Fitting a minibinder to the phosphate-binding protein PstS

The chemical problem here is to satisfy exposed backbone along a strand edge while covering nonpolar side chains and accommodating the polar groups around them. The target is PstS, the periplasmic phosphate-binding protein of an ABC transporter from Enterobacteriaceae, and the binder has 67 residues. All structures and binding changes here are computed, not measured.

Target sequence: MIYTPFAREAFVFIVNADNPVNSLTEQQVRDIFSGAITNWRTVGGNDQEIQTWQRPEDSGSQTVMQSQVMKNVRMISPQETEVASMMEGMIKVVAEYRNTNNAIGYTFRYYATQMNDDKNIKLLAINGIAPTAENIRNGKYPYIVDAFMVTRENTTSETQKIVGVVFNAAGTEFGGRCRLCPDV

Starting binder: MEKALKKAEEVLDKEDVDLVLVMAEDDGKVAYAVFSKKDKGIKIIGYDKDFDEIFKNLLEKVKEKLK

Predicted starting complex, target first:
Amino acid sequence: MIYTPFAREAFVFIVNADNPVNSLTEQQVRDIFSGAITNWRTVGGNDQEIQTWQRPEDSGSQTVMQSQVMKNVRMISPQETEVASMMEGMIKVVAEYRNTNNAIGYTFRYYATQMNDDKNIKLLAINGIAPTAENIRNGKYPYIVDAFMVTRENTTSETQKIVGVVFNAAGTEFGGRCRLCPDV
Amino acid sequence: MEKALKKAEEVLDKEDVDLVLVMAEDDGKVAYAVFSKKDKGIKIIGYDKDFDEIFKNLLEKVKEKLK
Repeated sequence: MIYTPFAREAFVFIVNADNPVNSLTEQQVRDIFSGAITNWRTVGGNDQEIQTWQRPEDSGSQTVMQSQVMKNVRMISPQETEVASMMEGMIKVVAEYRNTNNAIGYTFRYYATQMNDDKNIKLLAINGIAPTAENIRNGKYPYIVDAFMVTRENTTSETQKIVGVVFNAAGTEFGGRCRLCPDV
Repeated sequence: MEKALKKAEEVLDKEDVDLVLVMAEDDGKVAYAVFSKKDKGIKIIGYDKDFDEIFKNLLEKVKEKLK
């Protein structure tokens, strides 16, 4: 089997654009979603209770949350927090002014920036590193999800053409990549 | 990642497809987007709601470039 890395995606945390918090450390994210931090004041924000939003257990967002962000730290139980059944729903609840700008959620950068353009959300920096295309490409942003093409070793010329088209399309959609990103 | 790539190999071995797209995590969850140039065309076989939605959007742009 041939594995061709073709895109680098970011897993991002979102808040309302009017929330004064612009950055969290990785530990602060874990503490928020484990329930150890419950007020935005603790992380430099307003004196408001943090409203955490999760995705369903069977979602790719929740898989990344558990494996890359929380690791061995237990998340708040779904029965004790809010759950958005759809990625669009996550964007909407964070954007909603009626929730007093106290919600935090998570999604993929491609979804938040390319498939949705809600101006009432912002993407948090992590450890002071914004999830920009450059910070994703160079590995400074911590929450990276890689995408691969998998083919047989004797790939046809027709399949090779499709591989090239996907590779070039991903370069425009995910904010760029090195021309050949080898595994190291 | 190892689990996700292993699942992609199973799809290539068991399905009539030539290319699998994978957005992977180490705990083995995988989104598939699958291309075949047979007269059945390009088919999406997805196992994850979030990754399926993202890959469908990308694949629509790929289809435009293949015209």

Initially, the binder's first strand pairs through Val20, Val22 and Ala24 with the target's Val150, Phe148 and Asp146, and both binder helices lie against the target. Each step modifies the parent sequence, meaning the best design so far.

Step 1 puts histidine in place of Val20, threonine in place of Asp50 and arginine in place of Asn57. The modelled variant is seemingly a weaker binder, with no reliable placement on the target. In the parent, Val20 pairs with the target strand, Asn57 hydrogen-bonds to target Tyr110, and Asp50 forms a salt bridge with target Arg55 and hydrogen bonds with Ser61. Threonine cannot supply that charge, a plausible cost, although any of the replacements could be responsible.

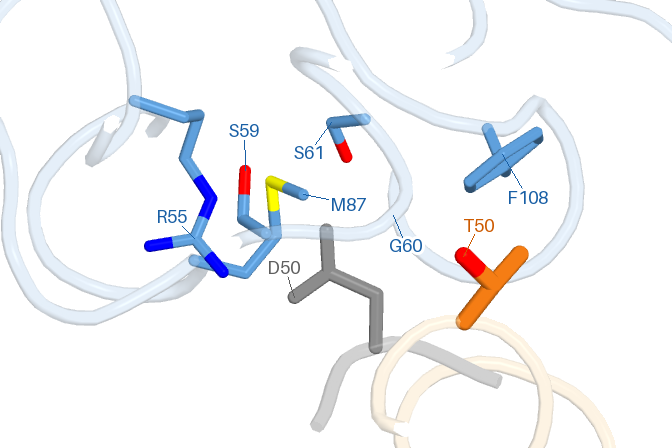
Threonine in place of Asp50 near target Arg55, Ser61 and Met87, with the old side chain gray, the new one orange and target residues blue. Each close-up shows one of several predicted models, with close polar atoms joined by dashes; the text counts only contacts that most of the models share.

Step 2 introduces proline in place of Lys29 and asparagine in place of Phe35, and predicted affinity is compromised. These second-strand positions lose their contacts with target Glu57 and Thr63, and with Ile162, respectively. The binder shifts, and its Asp26 takes over target Arg55 from Asp50. Proline suits strands poorly and asparagine is a poor partner for isoleucine, so either may contribute.

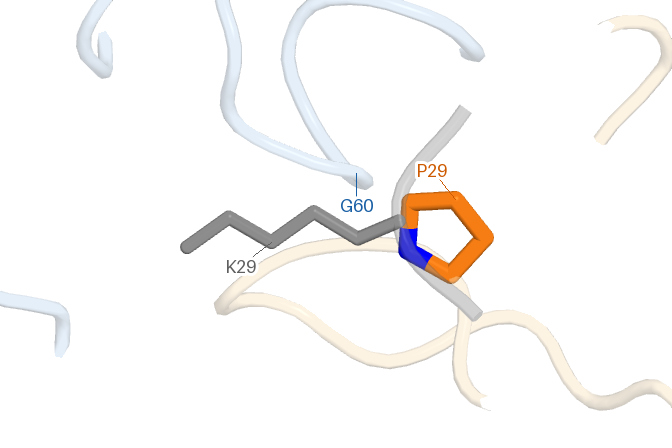
Proline in place of Lys29 near target Gly60, with the old binder laid onto the new pose.

Step 3 has alanine in place of Val20 and phenylalanine in place of Glu53. Predicted affinity stays about the same. Alanine keeps the strand pairing, which uses backbone atoms. On the second helix, the new ring trades target Met87 for Tyr110 and Tyr111 while keeping Met115, with no evident net benefit.

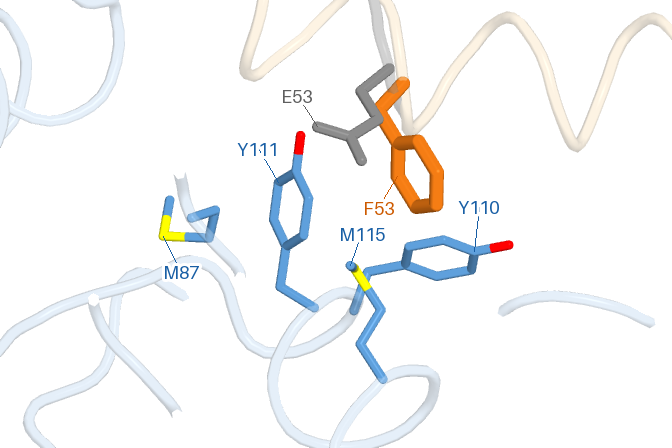
Phenylalanine in place of Glu53, with target Met87, Tyr110, Tyr111 and Met115.

Step 4 brings aspartate in place of Leu12, asparagine in place of Asp13 and phenylalanine in place of Leu58. The variant probably binds far more loosely than the parent and cannot be placed with confidence. Previously, Leu12 rests against target Met1, Val150 and Thr151, Asp13 grazes target Met1, and Leu58 touches target Ala169. A charge in Leu12's largely nonpolar surroundings could be costly, but this step cannot establish that.

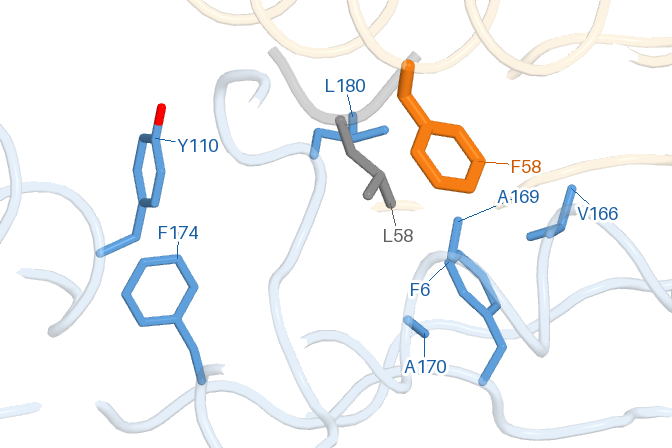
Phenylalanine in place of Leu58, with target Phe6, Val166, Ala169 and Phe174.

Step 5 puts alanine in place of Phe51 and phenylalanine in place of Leu66, after which the binder likely binds as before. Position 51 gives up target Gly60 and Phe108, while the binder's new ring at 66 adds target Ile162 to the existing Val165 contact. The effects may cancel, or both may be small.

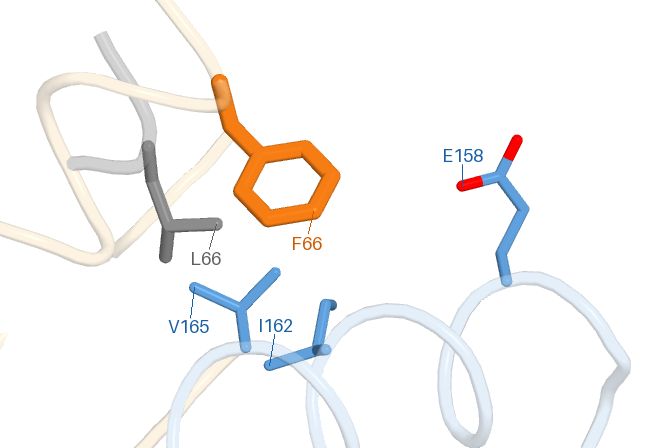
Phenylalanine in place of Leu66, with target Glu158, Ile162 and Val165.

Step 6 combines aspartate in place of Glu25, isoleucine in place of Glu53 and serine in place of Asn57. This binder should hold the target about as avidly as the parent. The shorter Asp25 keeps target Thr63 but loses Val64 and the hydrogen bond to Gln68. Ile53 adds target Tyr111, and Ser57's hydroxyl preserves the hydrogen bond to target Tyr110.

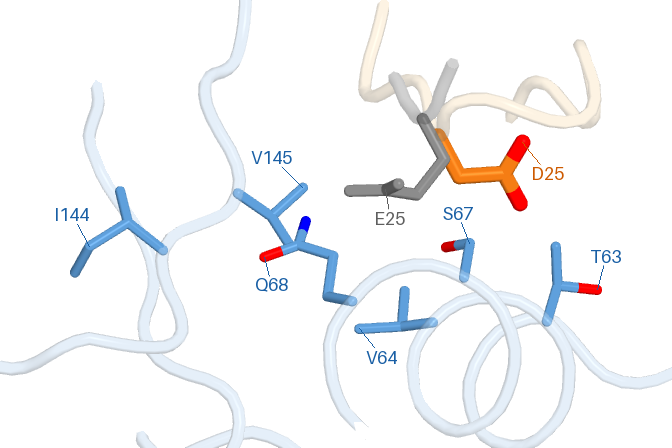
Aspartate in place of Glu25, with target Thr63, Val64, Ser67 and Gln68.

Step 7 has aspartate in place of Glu15 and glutamine in place of Glu25. As modelled, it is seemingly no different as a binder. The loop residue Glu15 only brushes target Arg152, and aspartate makes no lasting contact. Gln25 retains just target Thr63, again suggesting that the bond to Gln68 is dispensable.

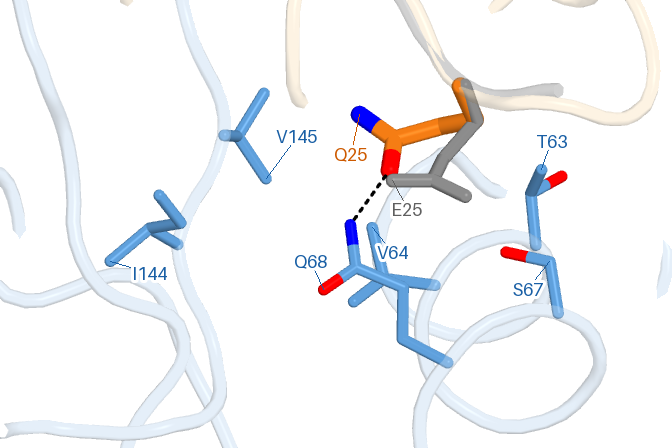
Glutamine in place of Glu25, with target Thr63, Val64 and Gln68.

Step 8 introduces isoleucine in place of Leu5 and asparagine in place of Glu53, and predicted affinity is conserved. Ile5, similarly nonpolar, still meets target Tyr3. Asn53 leaves target Met87 and Met115 for Tyr111, so this binder position appears to accept very different chemistries.

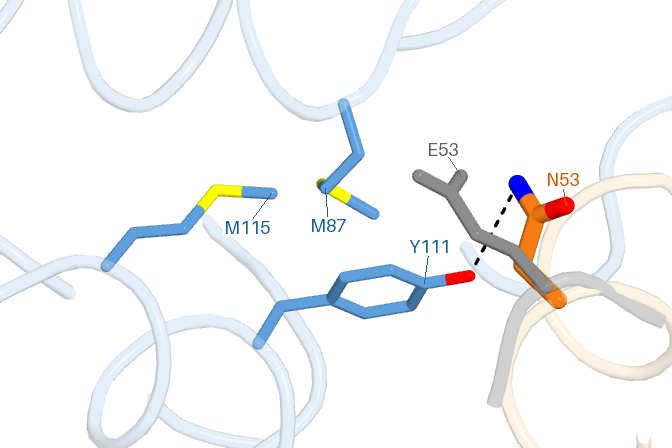
Asparagine in place of Glu53, with target Met87, Tyr111 and Met115.

Step 9 puts lysine in place of the binder's Glu9 and serine in place of Asn57. Computed affinity is essentially unchanged. Lys9 loses the hydrogen bond to target Tyr3 but stays against target Met1, and Ser57 again bonds to target Tyr110. An acid at position 9 seems unnecessary.

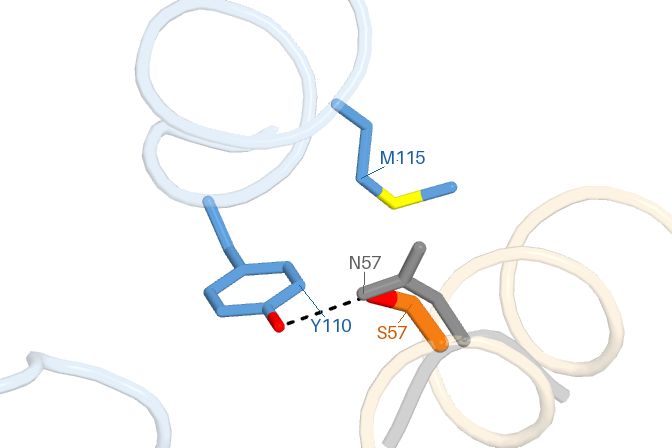
Serine in place of Asn57, with target Tyr110 and Met115.

Step 10 brings isoleucine in place of Leu21, glutamate in place of Met23 and alanine in place of Leu58. Binding is probably looser than the parent's. Ile21 keeps target Phe6 but loses Met149 and Val166, while Glu23 keeps target Val145 but loses Glu9 and Phe174. Ala58 touches target Phe174 instead of Ala169. Thinner packing and a charge in a nonpolar region are likely explanations, though their shares are unknown.

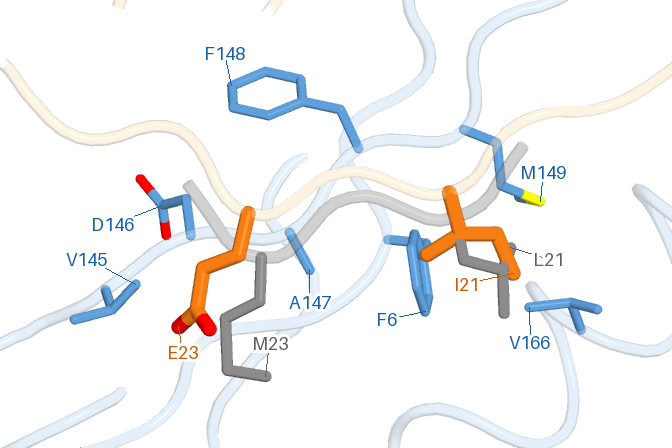
Glutamate in place of Met23 and isoleucine in place of Leu21, with target Phe6, Val145, Met149 and Val166.

Step 11 has tyrosine in place of Asp13, glutamine in place of Glu25 and leucine in place of Asp48. The binder likely binds much as before. Tyr13 settles against target Met1, Gln25 hardly reaches the target, and Leu48 loses aspartate's hydrogen bond to the backbone of target Gly60. A new salt bridge from binder Lys49 to target Asp58 may compensate.

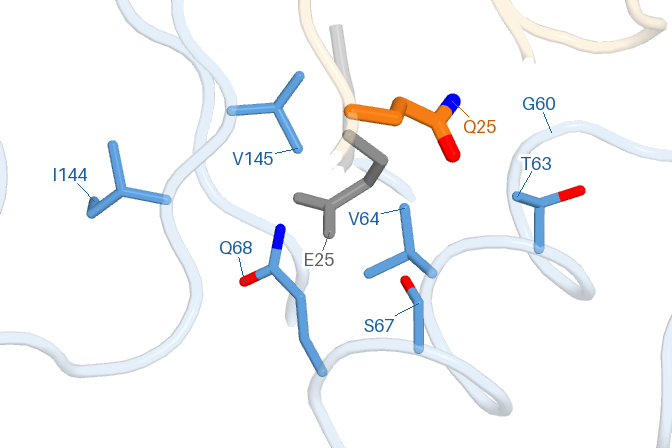
Glutamine in place of Glu25, with target Gly60, Thr63 and Val64.

Step 12 combines glycine in place of Ala24, asparagine in place of Asp48 and phenylalanine in place of Leu58. This variant should bind more avidly than the parent, and it becomes the parent sequence. Gly24 loses the backbone pairing with target Asp146, while Asn48 keeps the bond to target Gly60. Where leucine touched only target Ala169, Phe58 also reaches Phe6, Val166, Ala170, Glu173 and Phe174, and makes a backbone hydrogen bond to Tyr110. Filling this largely nonpolar pocket is the likeliest source of the gain, though it is not tested alone. The same replacement appears in step 4, which points suspicion there toward its companions, especially Asp12.

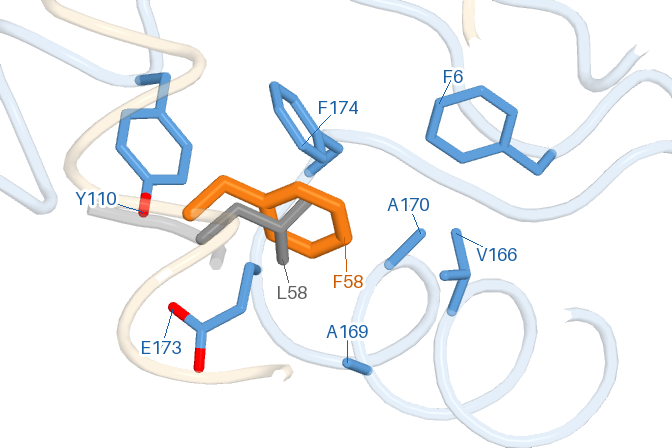
Phenylalanine in place of Leu58, with target Phe6, Tyr110, Val166, Ala169 and Phe174.

Step 13 puts phenylalanine in place of Ile42 and histidine in place of Asn57. The modelled variant is seemingly a stronger binder, and both replacements carry forward. On the third strand, Phe42 reaches target Ile162, where isoleucine had no stable contact. His57 keeps asparagine's contacts with target Tyr110 and Met115. The added nonpolar cover may explain the gain, but salt bridges also change: binder Lys49 gains target Asp58, while binder Asp18 and Lys61 lose theirs to target Arg152 and Glu173.

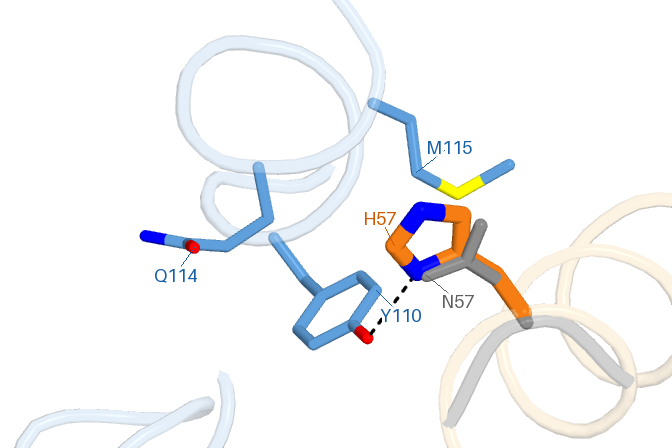
Histidine in place of Asn57, with target Tyr110, Gln114 and Met115.

Step 14 introduces glutamine in place of the binder's Glu9 and isoleucine in place of Leu19. Predicted affinity is improved, making this the parent sequence. Gln9 lets go of target Tyr3 and keeps target Met1. Ile19 retains target Met149, Thr151 and Val163 and adds Thr159 and Ile162. Its branched shape suits a strand and may fit better against the target helix, although the replacements are not separated.

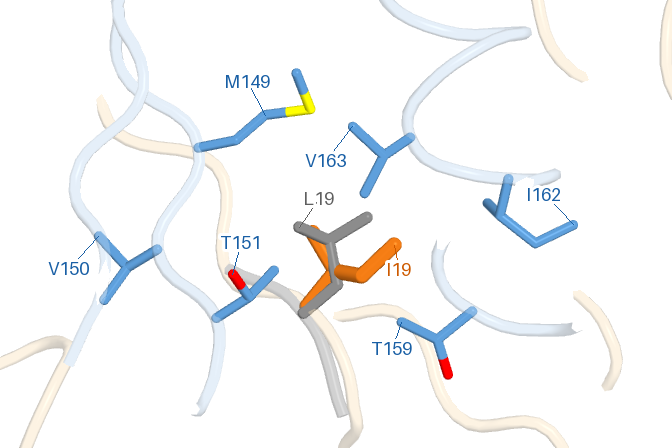
Isoleucine in place of Leu19, with target Met149, Thr151, Thr159, Ile162 and Val163.

Step 15 has lysine in place of Asp27 and lysine in place of Glu60. Predicted affinity stays level, so the parent stands. Neither position holds a contact with the target before or after, which probably explains why reversing their charges matters little.

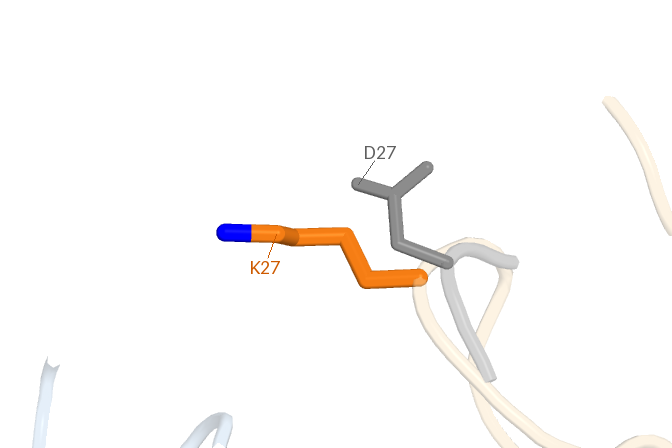
Lysine in place of Asp27, with no target residue near enough to draw.

The best design is the one from step 14, confidently modelled and predicted to bind far better than the start. It carries Gln9, Ile19, Gly24, Phe42, Asn48, His57 and Phe58.

Final binder: MEKALKKAQEVLDKEDVDIVLVMGEDDGKVAYAVFSKKDKGFKIIGYNKDFDEIFKHFLEKVKEKLK

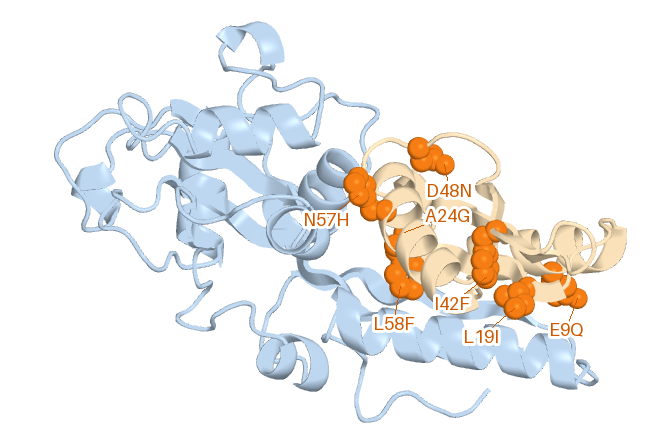
The final complex, with the target pale blue, the binder pale orange and side chains that differ from the start as orange spheres.

For this target, the predictions favor backbone pairing from binder positions 20 and 22 to target Val150 and Phe148, supported by nonpolar side chains: Leu12, Ile19, Leu21 and Met23. They favor an aromatic ring at binder position 58, in the pocket by target Phe6 and Phe174, and cover for target Ile162 from binder Phe35 and Phe42. Binder Asp50 is worth keeping opposite target Arg55, and position 57 accepts asparagine, serine or histidine beside target Tyr110. Binder positions 9, 25 and 53 look permissive. Since every replacement comes with others, the cautions are inferences: avoid acids at binder positions 12 and 23, proline in the second strand, and thinning the packing around positions 21 and 58.